Q: A phenylalanine on one of the target's helices lies beneath two antibody loops at once. What are these proteins?

A: The target is a MerR family transcriptional regulator from Paracoccaceae, possibly just one domain, and the binder is an antibody Fv. All structures and effects on binding here come from a model, with nothing measured.

Q: These are the starting sequences.

Target: MTEYFTESQTIAAVIGLSKARLAAFLNADLITSTPSVQGATFRPVDLSRLALLCDLADNFDLDGDALGVVIGLIDQLHTARFHLFAMAEAIEAEPPDLRQRVGARFVGILAV

Binder: VH: QVQLQESGGDLVKPGGSLRLSCAASGFFFNIYEMNWVRQAPGKGLEWLSSISEDGSTINYADSVKGRFTISRDNAKNSLYLQMNSLRAEDTAVYYCARSKPLYYGSVYFDYWGQGTLVTVSS VL: QSALTQPPSASGSPGQSVTISCTGTSSNVVYFNYVSWYQQHPGKAPKLMIYEASKRPSGVPDRFSGSKSGNTASLTVSGLQAEDEADYFCSSRANYETVVFGGGTKLTVL

Predicted complex (target, then binder):
């Protein structure tokens, strides 16, 4: 079962998060909650995102629009890295001769 | 197969310097974050330093900051640790380990080298 | 503050289950979403057994499982076998820049 956190548990777990700040993030669509009979709940990955949002807001004094742009770019970076490592690990599972040929070509492309 | 092989461990006197190397093969070295971790004899693991895939982000544990320098050469698939001002408490097996710069806050070391022994003694 | 606390030892008989705990501070529970566990046999390098609190890498038997609650992570080894006798370390970020390991738990198979 996926672990879910209540609003109060989430605020307690994330440094820099308040009820007001969480409401602002929800209203700006920077974070999505999971509905439940006891109200909004949050997954472990949501807590990590909230920590990132708080860090960005505090360290860079970003307004809501700027925060949305930055978090959106970070989301794209995470997705691109996920795909990159999925491809790399698929190639790492192949026989040594294939890995060596692909590796040499990859290095060659990057050296341009 | 993914392989990491450390070298350069030796006996050195306190105050001395030593340079460790880690040779990587079997994977795309230049997309992975690399790390140094040490283990004193009979003790636990201590993370020392990390370096991002392009070398632009470097972090150190407080215990070695200012004395140790991590670097990498992606053309040679090699990771380095320059150790200066060595102390007796730096005596340990030194491991290189790879990690993925995948998610904010995430870190784990999926492949490790065999380790190289550094002994700091007069 | 950033230290991870593990019991120094744990034991079980073949076929039984053993759970090893890893407790951080209460100051930032978020990092325990990404706790990892390592097995180390004498004279060998550590081997990754669990990442992201509960995921197993390819090649790790499903009798190794991980979980977490709050600032405590757990590694459970079920169906104990003789080869499971080793040291076990947890690890997580102490902050976004640095990483810490637990002190280690020596698992003995009786």
């Amino acid at each position: 079962m996926t672990e879910y956190f209540t609003e109060s548990q989430t605020i307690a777990a994330v440094i820099g998060l308040s009820k007001a700040r969480l409401a602002a993030f929800l209203n700006a669509d920077l974070i999505t909650s999971t509905p439940s009979v006891q109200g909004a709940t949050f997954r472990p990955v949501d807590l990590s995102r909230l920590a990132l949002l708080c860090d960005l807001a505090d360290n860079f004094d970003l307004d809501g629009d700027a925060l949305g742009v930055v978090i959106g770019l970070i989301d794209q970076l995470h997705t691109a890295r996920f795909h990159l490592f999925a491809m790399a690990e698929a190639i790492e599972a192949e026989p040594p001769d294939l890995r060596q040929r692909v590796g040499a070509r990859f290095v060659g492309i990057l050296a341009v | 197969q993914v392989q990491l092989q450390e070298s350069g461990g030796d006996l050195v006197k306190p105050g001395g310097s030593l340079r460790l190397s880690c040779a990587a093969s079997g994977f795309f070295f230049n997309i992975y974050e690399m790390n140094w971790v040490r283990q004193a004899p009979g003790k636990g693991l201590e993370w020392l330093s990390s370096i991002s895939e392009d070398g632009s982000t470097i972090n150190y544990a407080d215990s070695v900051k200012g004395r140790f320098t991590i670097s990498r050469d992606n053309a040679k698939n090699s990771l380095y640790l320059q150790m200066n001002s060595l102390r007796a408490e730096d005596t340990a097996v030194y491991y290189c380990a790879r990690s993925k710069p995948l998610y904010y806050g995430s870190v784990y070391f999926d492949y490790w080298g065999q380790g190289t022994l550094v002994t700091v003694s007069s | 503050q950033s230290a991870l606390t593990q019991p120094p030892s744990a034991s079980g008989s073949p076929g039984q289950s053993v759970t090893i705990s890893c407790t951080g501070t209460s100051s930032n529970v978020v990092y325990f979403n990404y706790v990892s566990w390592y097995q180390q046999h004498p004279g060998k390098a550590p081997k990754l057994m669990i990442y992201e609190a509960s995921k197993r890498p390819s090649g790790v038997p499903d009798r190794f499982s991980g979980s977490k609650s709050g600032n405590t992570a757990s590694l459970t080894v079920s169906g104990l076998q003789a080869e499971d006798e080793a040291d076990y370390f947890c690890s997580s970020r102490a902050n976004y820049e640095t990483v810490v390991f637990g002190g280690g738990t020596k698992l003995t198979v009786l």

How are residues named?

A: Numbering is sequential along each chain. Binder residues carry VH or VL, and all others are the target's, including that phenylalanine, Phe85. Each round is compared with the template, the best design so far.

Q: What comes of arginine in place of both VH Gly26 and VH Tyr32, with threonine in place of VL Val30?

A: Predicted binding is weaker. VH Arg26 loses the backbone hydrogen bond to Arg99. VH Arg32 gains a salt bridge to Glu89, but Glu92 loses its bonds to both that position and VH Arg98. The more polar VL Thr30 gives up valine's contacts with Leu47, Ser48 and Ala51.

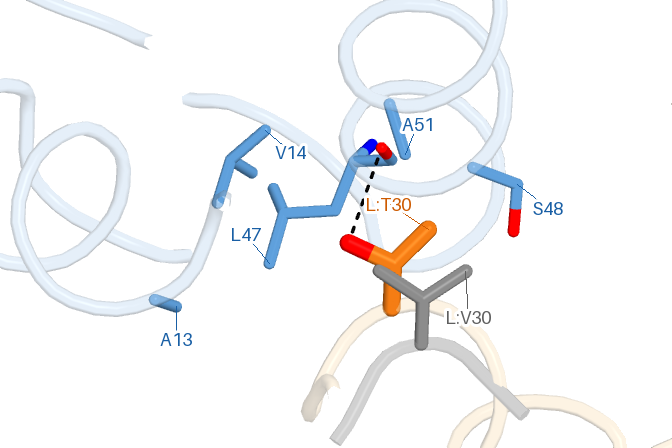
Threonine (orange) in place of VL Val30 (gray), with target residues including Leu47, Ser48 and Ala51 in blue. Throughout, dashed lines are the polar contacts of just the one model drawn; the description keeps to bonds found in a majority of the models.

Q: And phenylalanine in place of VH Leu102, again with threonine in place of VL Val30?

A: Computed binding goes down. VH Phe102 keeps Arg81 but trades Phe85 for His78. VL Thr30 now touches Leu47 and makes a backbone hydrogen bond to Ser48, though it still misses Ala51. Either mutation could be responsible.

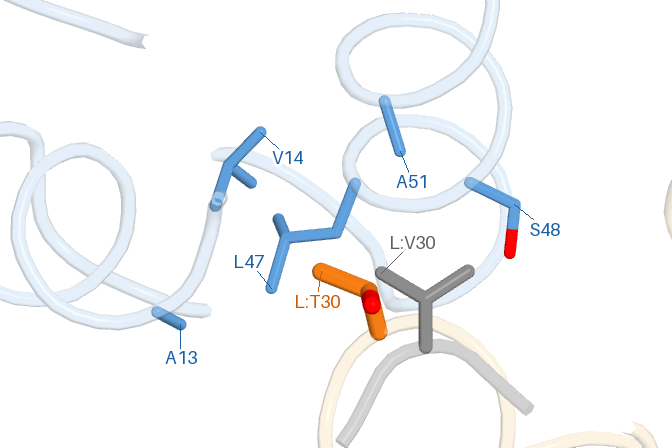
Threonine in place of VL Val30, near Leu47, Ser48 and Ala51.

Q: What about isoleucine in place of VH Phe28 and tryptophan in place of VH Tyr104?

A: The pair is predicted to be neutral, and the template stays. VH Ile28 keeps only Phe106 from a patch that also includes Ala88, Ile91, Val102 and Gly103. VH Trp104 holds Leu52 and His78 but loses the hydrogen bond to Asp55. The contacts don't explain why these losses are tolerated.

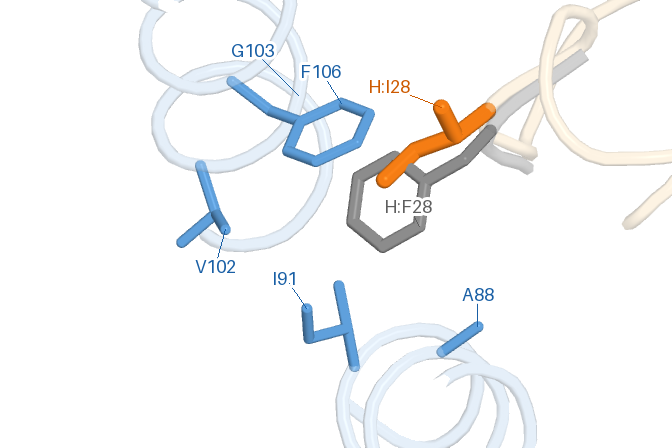
Isoleucine in place of VH Phe28, with Ala88, Ile91 and Phe106.

Q: How do glutamate in place of VH Pro101 and proline in place of VH Tyr103 fare?

A: Predicted binding is stronger, and both enter the template. VH Glu101 keeps the backbone hydrogen bond to Arg81, though not the packing against Arg81 and Phe85. Where tyrosine only grazed the target, VH Pro103 nestles against Ile74, Leu77 and His78. VH Tyr104 also reaches Ser48 and Arg49, so moving the rigid proline along CDR-H3 may reshape the loop to fit.

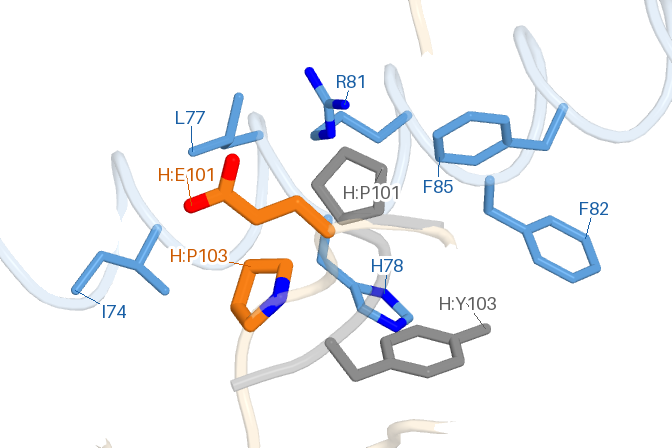
Proline in place of VH Tyr103 and glutamate in place of VH Pro101, with Ile74, His78 and Arg81.

Q: What of leucine in place of VH Ile31 and proline in place of VH Tyr104?

A: This ranks far lower, and no reliable pose emerges. In the template, VH Ile31 covers Leu84, Phe85 and Phe106, while VH Tyr104 lies against Leu52, Ile74 and His78 and hydrogen-bonds to Ser48, Arg49 and Asp75. Proline lacks tyrosine's reach and hydroxyl, a plausible cause, though the leucine may contribute.

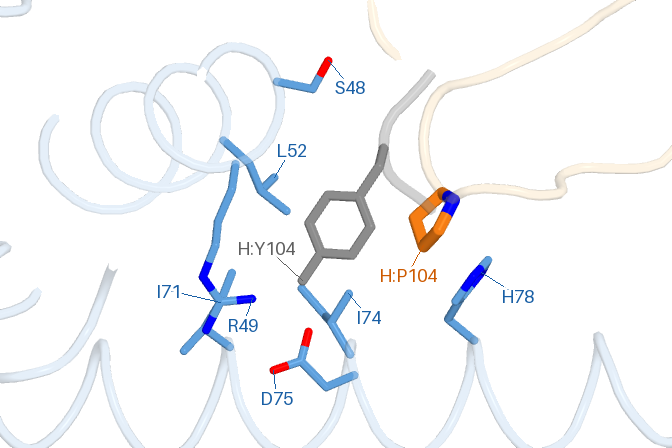
Proline in place of VH Tyr104, with Arg49, Leu52, Asp75 and His78.

Q: What happens with aspartate in place of VH Glu53, leucine in place of VL Val29 and methionine in place of VL Tyr96?

A: Computed binding goes up, so all three carry forward. VH Asp53 preserves the salt bridge to Arg81, and VL Leu29 still touches Ala13. VL Met96 drops tyrosine's contact with Ala51 and its hydrogen bond to the Leu52 backbone. Nothing in these contacts accounts for the gain.

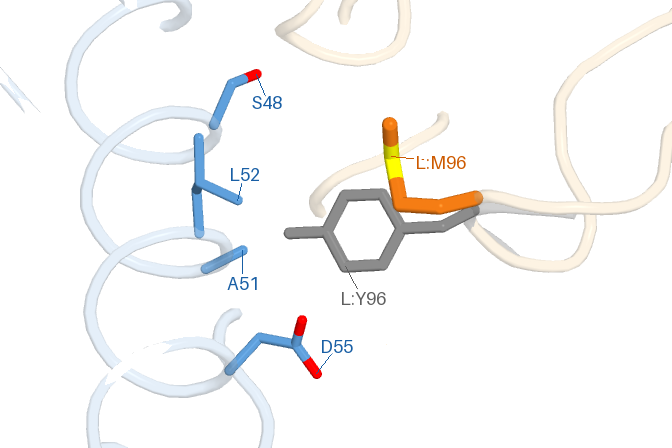
Methionine in place of VL Tyr96, near Ala51 and Leu52.

Q: And histidine in place of VH Phe27, with phenylalanine in place of VL Tyr34?

A: The design is superior by the score and becomes the template. VH His27 leaves Glu92 for Gly103, Ala104 and Val107, whose small size may let a ring lie close to the helix. VL Phe34 stays against Ser48 without the hydroxyl's hydrogen bond. The new patch is a plausible source of the gain, but the mutations come together.

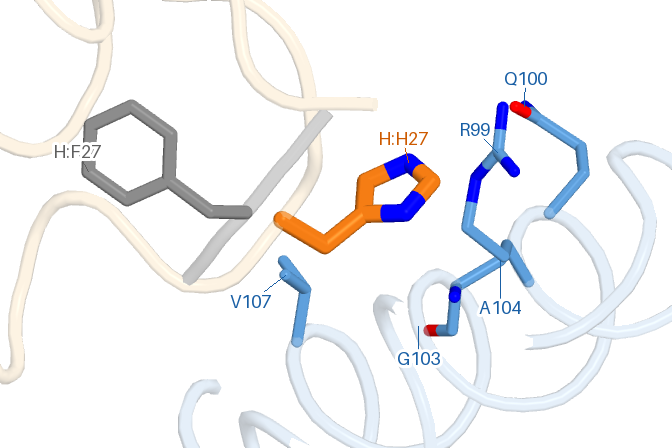
Histidine in place of VH Phe27, with Gly103, Ala104 and Val107, the old binder laid onto the new pose.

Q: What follows from arginine in place of both VH Phe28 and VH Tyr32, plus valine in place of VL Asn33?

A: These are predicted to be strongly deleterious, leaving no trustworthy pose. Charged side chains replace rings that rested on largely nonpolar surface, including Ile91 and Phe106 for VH Phe28, and Phe85 for VH Tyr32. Valine also lacks the amide of VL Asn33, which hydrogen-bonds to the Pro44 backbone. Any of these could matter.

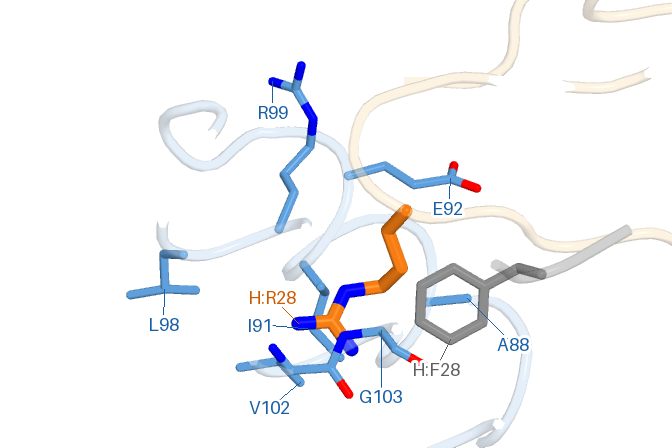
Arginine in place of VH Phe28, near Ala88, Ile91 and Glu92, the variant laid onto the earlier design's pose.

Q: How about arginine in place of VH His27, histidine in place of VH Tyr104 and threonine in place of VL Ser54?

A: Predicted binding is much weaker. VH Arg27 retains only Gly103. VH His104 merely brushes residues that tyrosine engaged, perhaps because it is too short to bond with Arg49 and Asp75. VL position 54 has almost no contact either way.

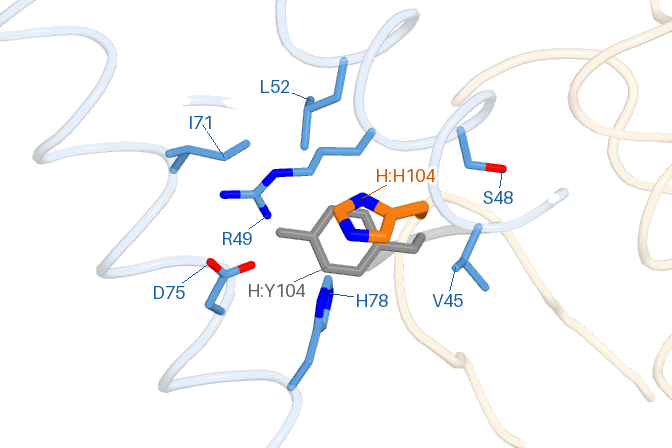
Histidine in place of VH Tyr104, with Arg49, Leu52, Asp75 and His78.

Q: What do phenylalanine in place of VH His27 and isoleucine in place of VH Asn30 do?

A: The variant ranks lower. VH Phe27 returns to Glu92, leaving Gly103, Ala104 and Val107. VH Ile30 turns a glancing touch on Phe106 into packing, but VH Phe28 loses that same residue. Hydrogen bonds to Arg99 and Glu92 reappear, apparently without making up the difference.

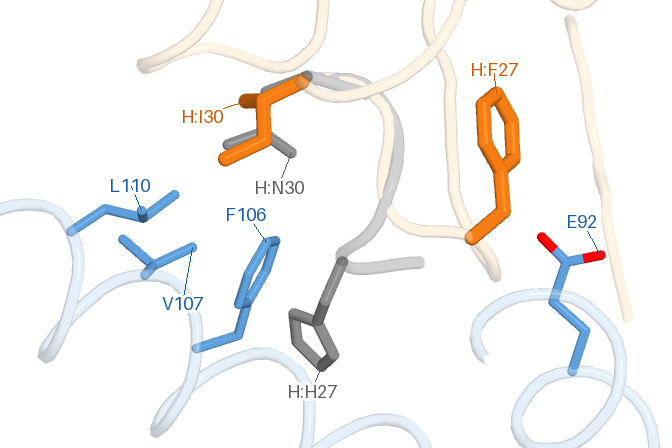
Phenylalanine in place of VH His27 and isoleucine in place of VH Asn30, with Glu92 and Phe106, the old binder laid onto the new pose.

Q: And serine in place of VL Asn33, with histidine in place of VL Phe34?

A: Computed binding goes down. VL Ser33 loses the hydrogen bond to the Pro44 backbone, and VL His34 hardly reaches Ser48. Both side chains are smaller, which probably loosens this edge of the interface.

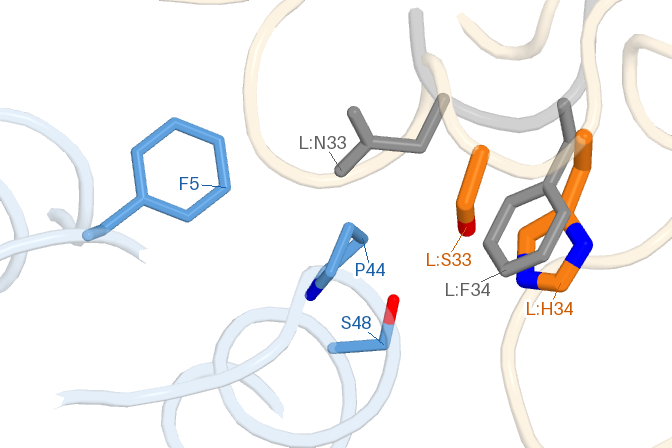
Serine in place of VL Asn33 and histidine in place of VL Phe34, with Pro44 and Ser48.

Q: What results from isoleucine in place of VH Phe28 and methionine in place of VH Lys100?

A: The result is far inferior by the score, with no dependable pose. VH Lys100 lies along Phe85 and forms a salt bridge with Glu89, which uncharged methionine cannot do. VH Ile28 appeared in a neutral pair earlier, so suspicion falls on the lost lysine, although the template has since changed.

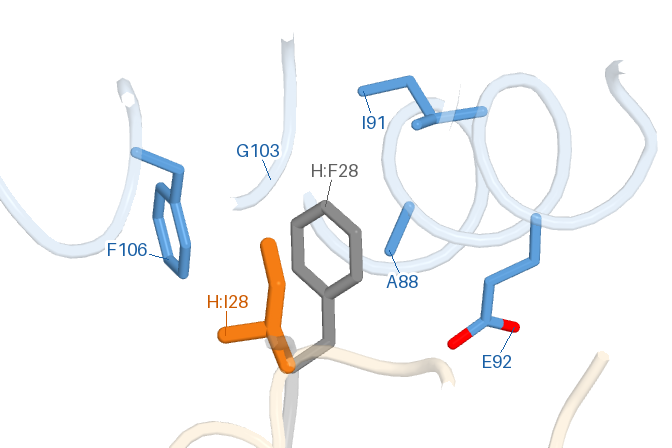
Isoleucine in place of VH Phe28, near Ala88, Ile91 and Phe106, the variant laid onto the earlier design's pose.

Q: How about tyrosine in place of both VH Pro103 and VL Phe34, with leucine in place of VL Asn33?

A: Predicted binding is weaker. VH Tyr103 leaves Ile74 and His78 for Val45, and the loop loses hydrogen bonds to Arg49 and Arg81 while gaining one to Asp55. VL Leu33 exchanges its Pro44 hydrogen bond for extra packing on Phe5 and Leu47, and VL Tyr34 bonds to Ser48 again. These gains seem not to offset the losses.

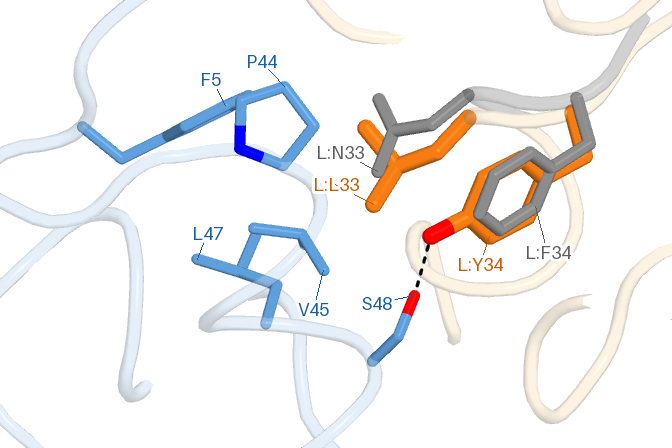
Leucine in place of VL Asn33 and tyrosine in place of VL Phe34, with Phe5, Pro44 and Ser48.

Q: What about arginine in place of VH His27, methionine in place of VH Ile31 and tyrosine in place of VL Phe34?

A: Computed binding goes down sharply. VH Arg27 keeps all of histidine's partners, so lost contact there is not the explanation. VH Met31 holds Leu84 and Phe106 but loses Phe85, and VL Tyr34 only skims Val45 and Ser48. No single mutation can be blamed.

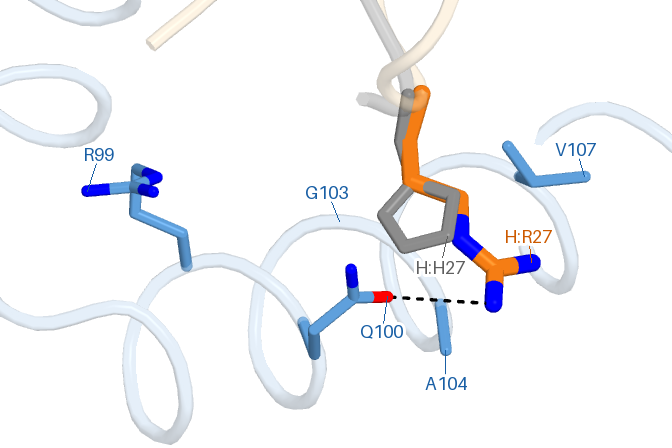
Arginine in place of VH His27, with Gly103, Ala104 and Val107.

Q: And phenylalanine in place of VH His27, isoleucine in place of VH Asn30 and tyrosine in place of VH Pro103?

A: This ranks much lower. VH Phe27 again moves to Glu92, and VH Ile30 meets Phe106 and Leu110. VH Tyr103 loses Ile74 and scarcely touches His78, while VH Tyr104 lets go of Arg49. The first two mutations alone cost less on this template, which suggests that removing the proline adds the extra penalty.

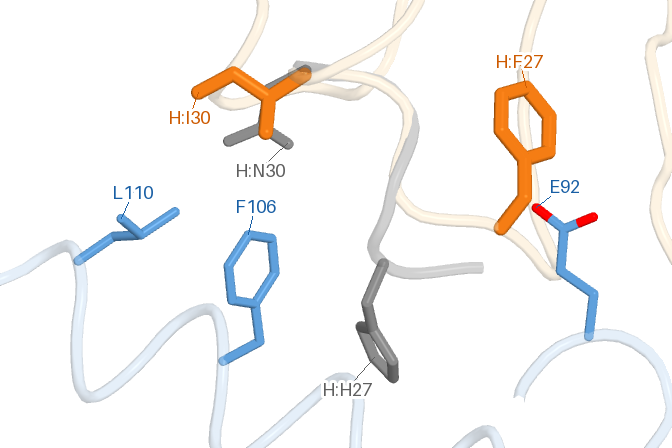
Phenylalanine in place of VH His27 and isoleucine in place of VH Asn30, with Glu92, Phe106 and Leu110, the old binder laid onto the new pose.

Q: Which design is best overall?

A: The template carrying VH His27, VH Asp53, VH Glu101, VH Pro103, VL Leu29, VL Phe34 and VL Met96. Its predicted binding is far stronger than the start's, and its interface is modelled with confidence.

Final sequence: VH: QVQLQESGGDLVKPGGSLRLSCAASGHFFNIYEMNWVRQAPGKGLEWLSSISDDGSTINYADSVKGRFTISRDNAKNSLYLQMNSLRAEDTAVYYCARSKELPYGSVYFDYWGQGTLVTVSS VL: QSALTQPPSASGSPGQSVTISCTGTSSNLVYFNFVSWYQQHPGKAPKLMIYEASKRPSGVPDRFSGSKSGNTASLTVSGLQAEDEADYFCSSRANMETVVFGGGTKLTVL

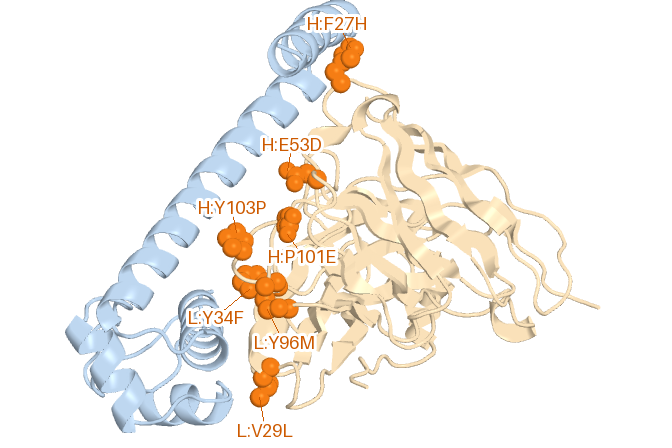
The final complex, target in pale blue and binder in pale orange, with side chains that differ from the start as orange spheres.

Q: What does this target want from a binder?

A: The predictions favor nonpolar cover for the surface around Phe85, Ile91 and Phe106, supplied by VH Phe28, VH Ile31, VH Tyr32 and VH Leu102, with VH His27 against Gly103, Ala104 and Val107. Positive VH Arg98 and VH Lys100 pair with Glu92 and Glu89. In CDR-H3, they favor compact VH Pro103 against Ile74 and His78, followed by a large aromatic, VH Tyr104, that also bonds to Arg49 and Asp75. Around Pro44 to Ser48, they favor nonpolar VL Val30, the amide of VL Asn33 and the ring of VL Phe34.

They argue against arginine at the CDR-H1 positions tried, proline or histidine at VH position 104, tyrosine at VH position 103, and removing the charge of VH Lys100. Most of these preferences come from combined mutations, so they are less certain for any one residue.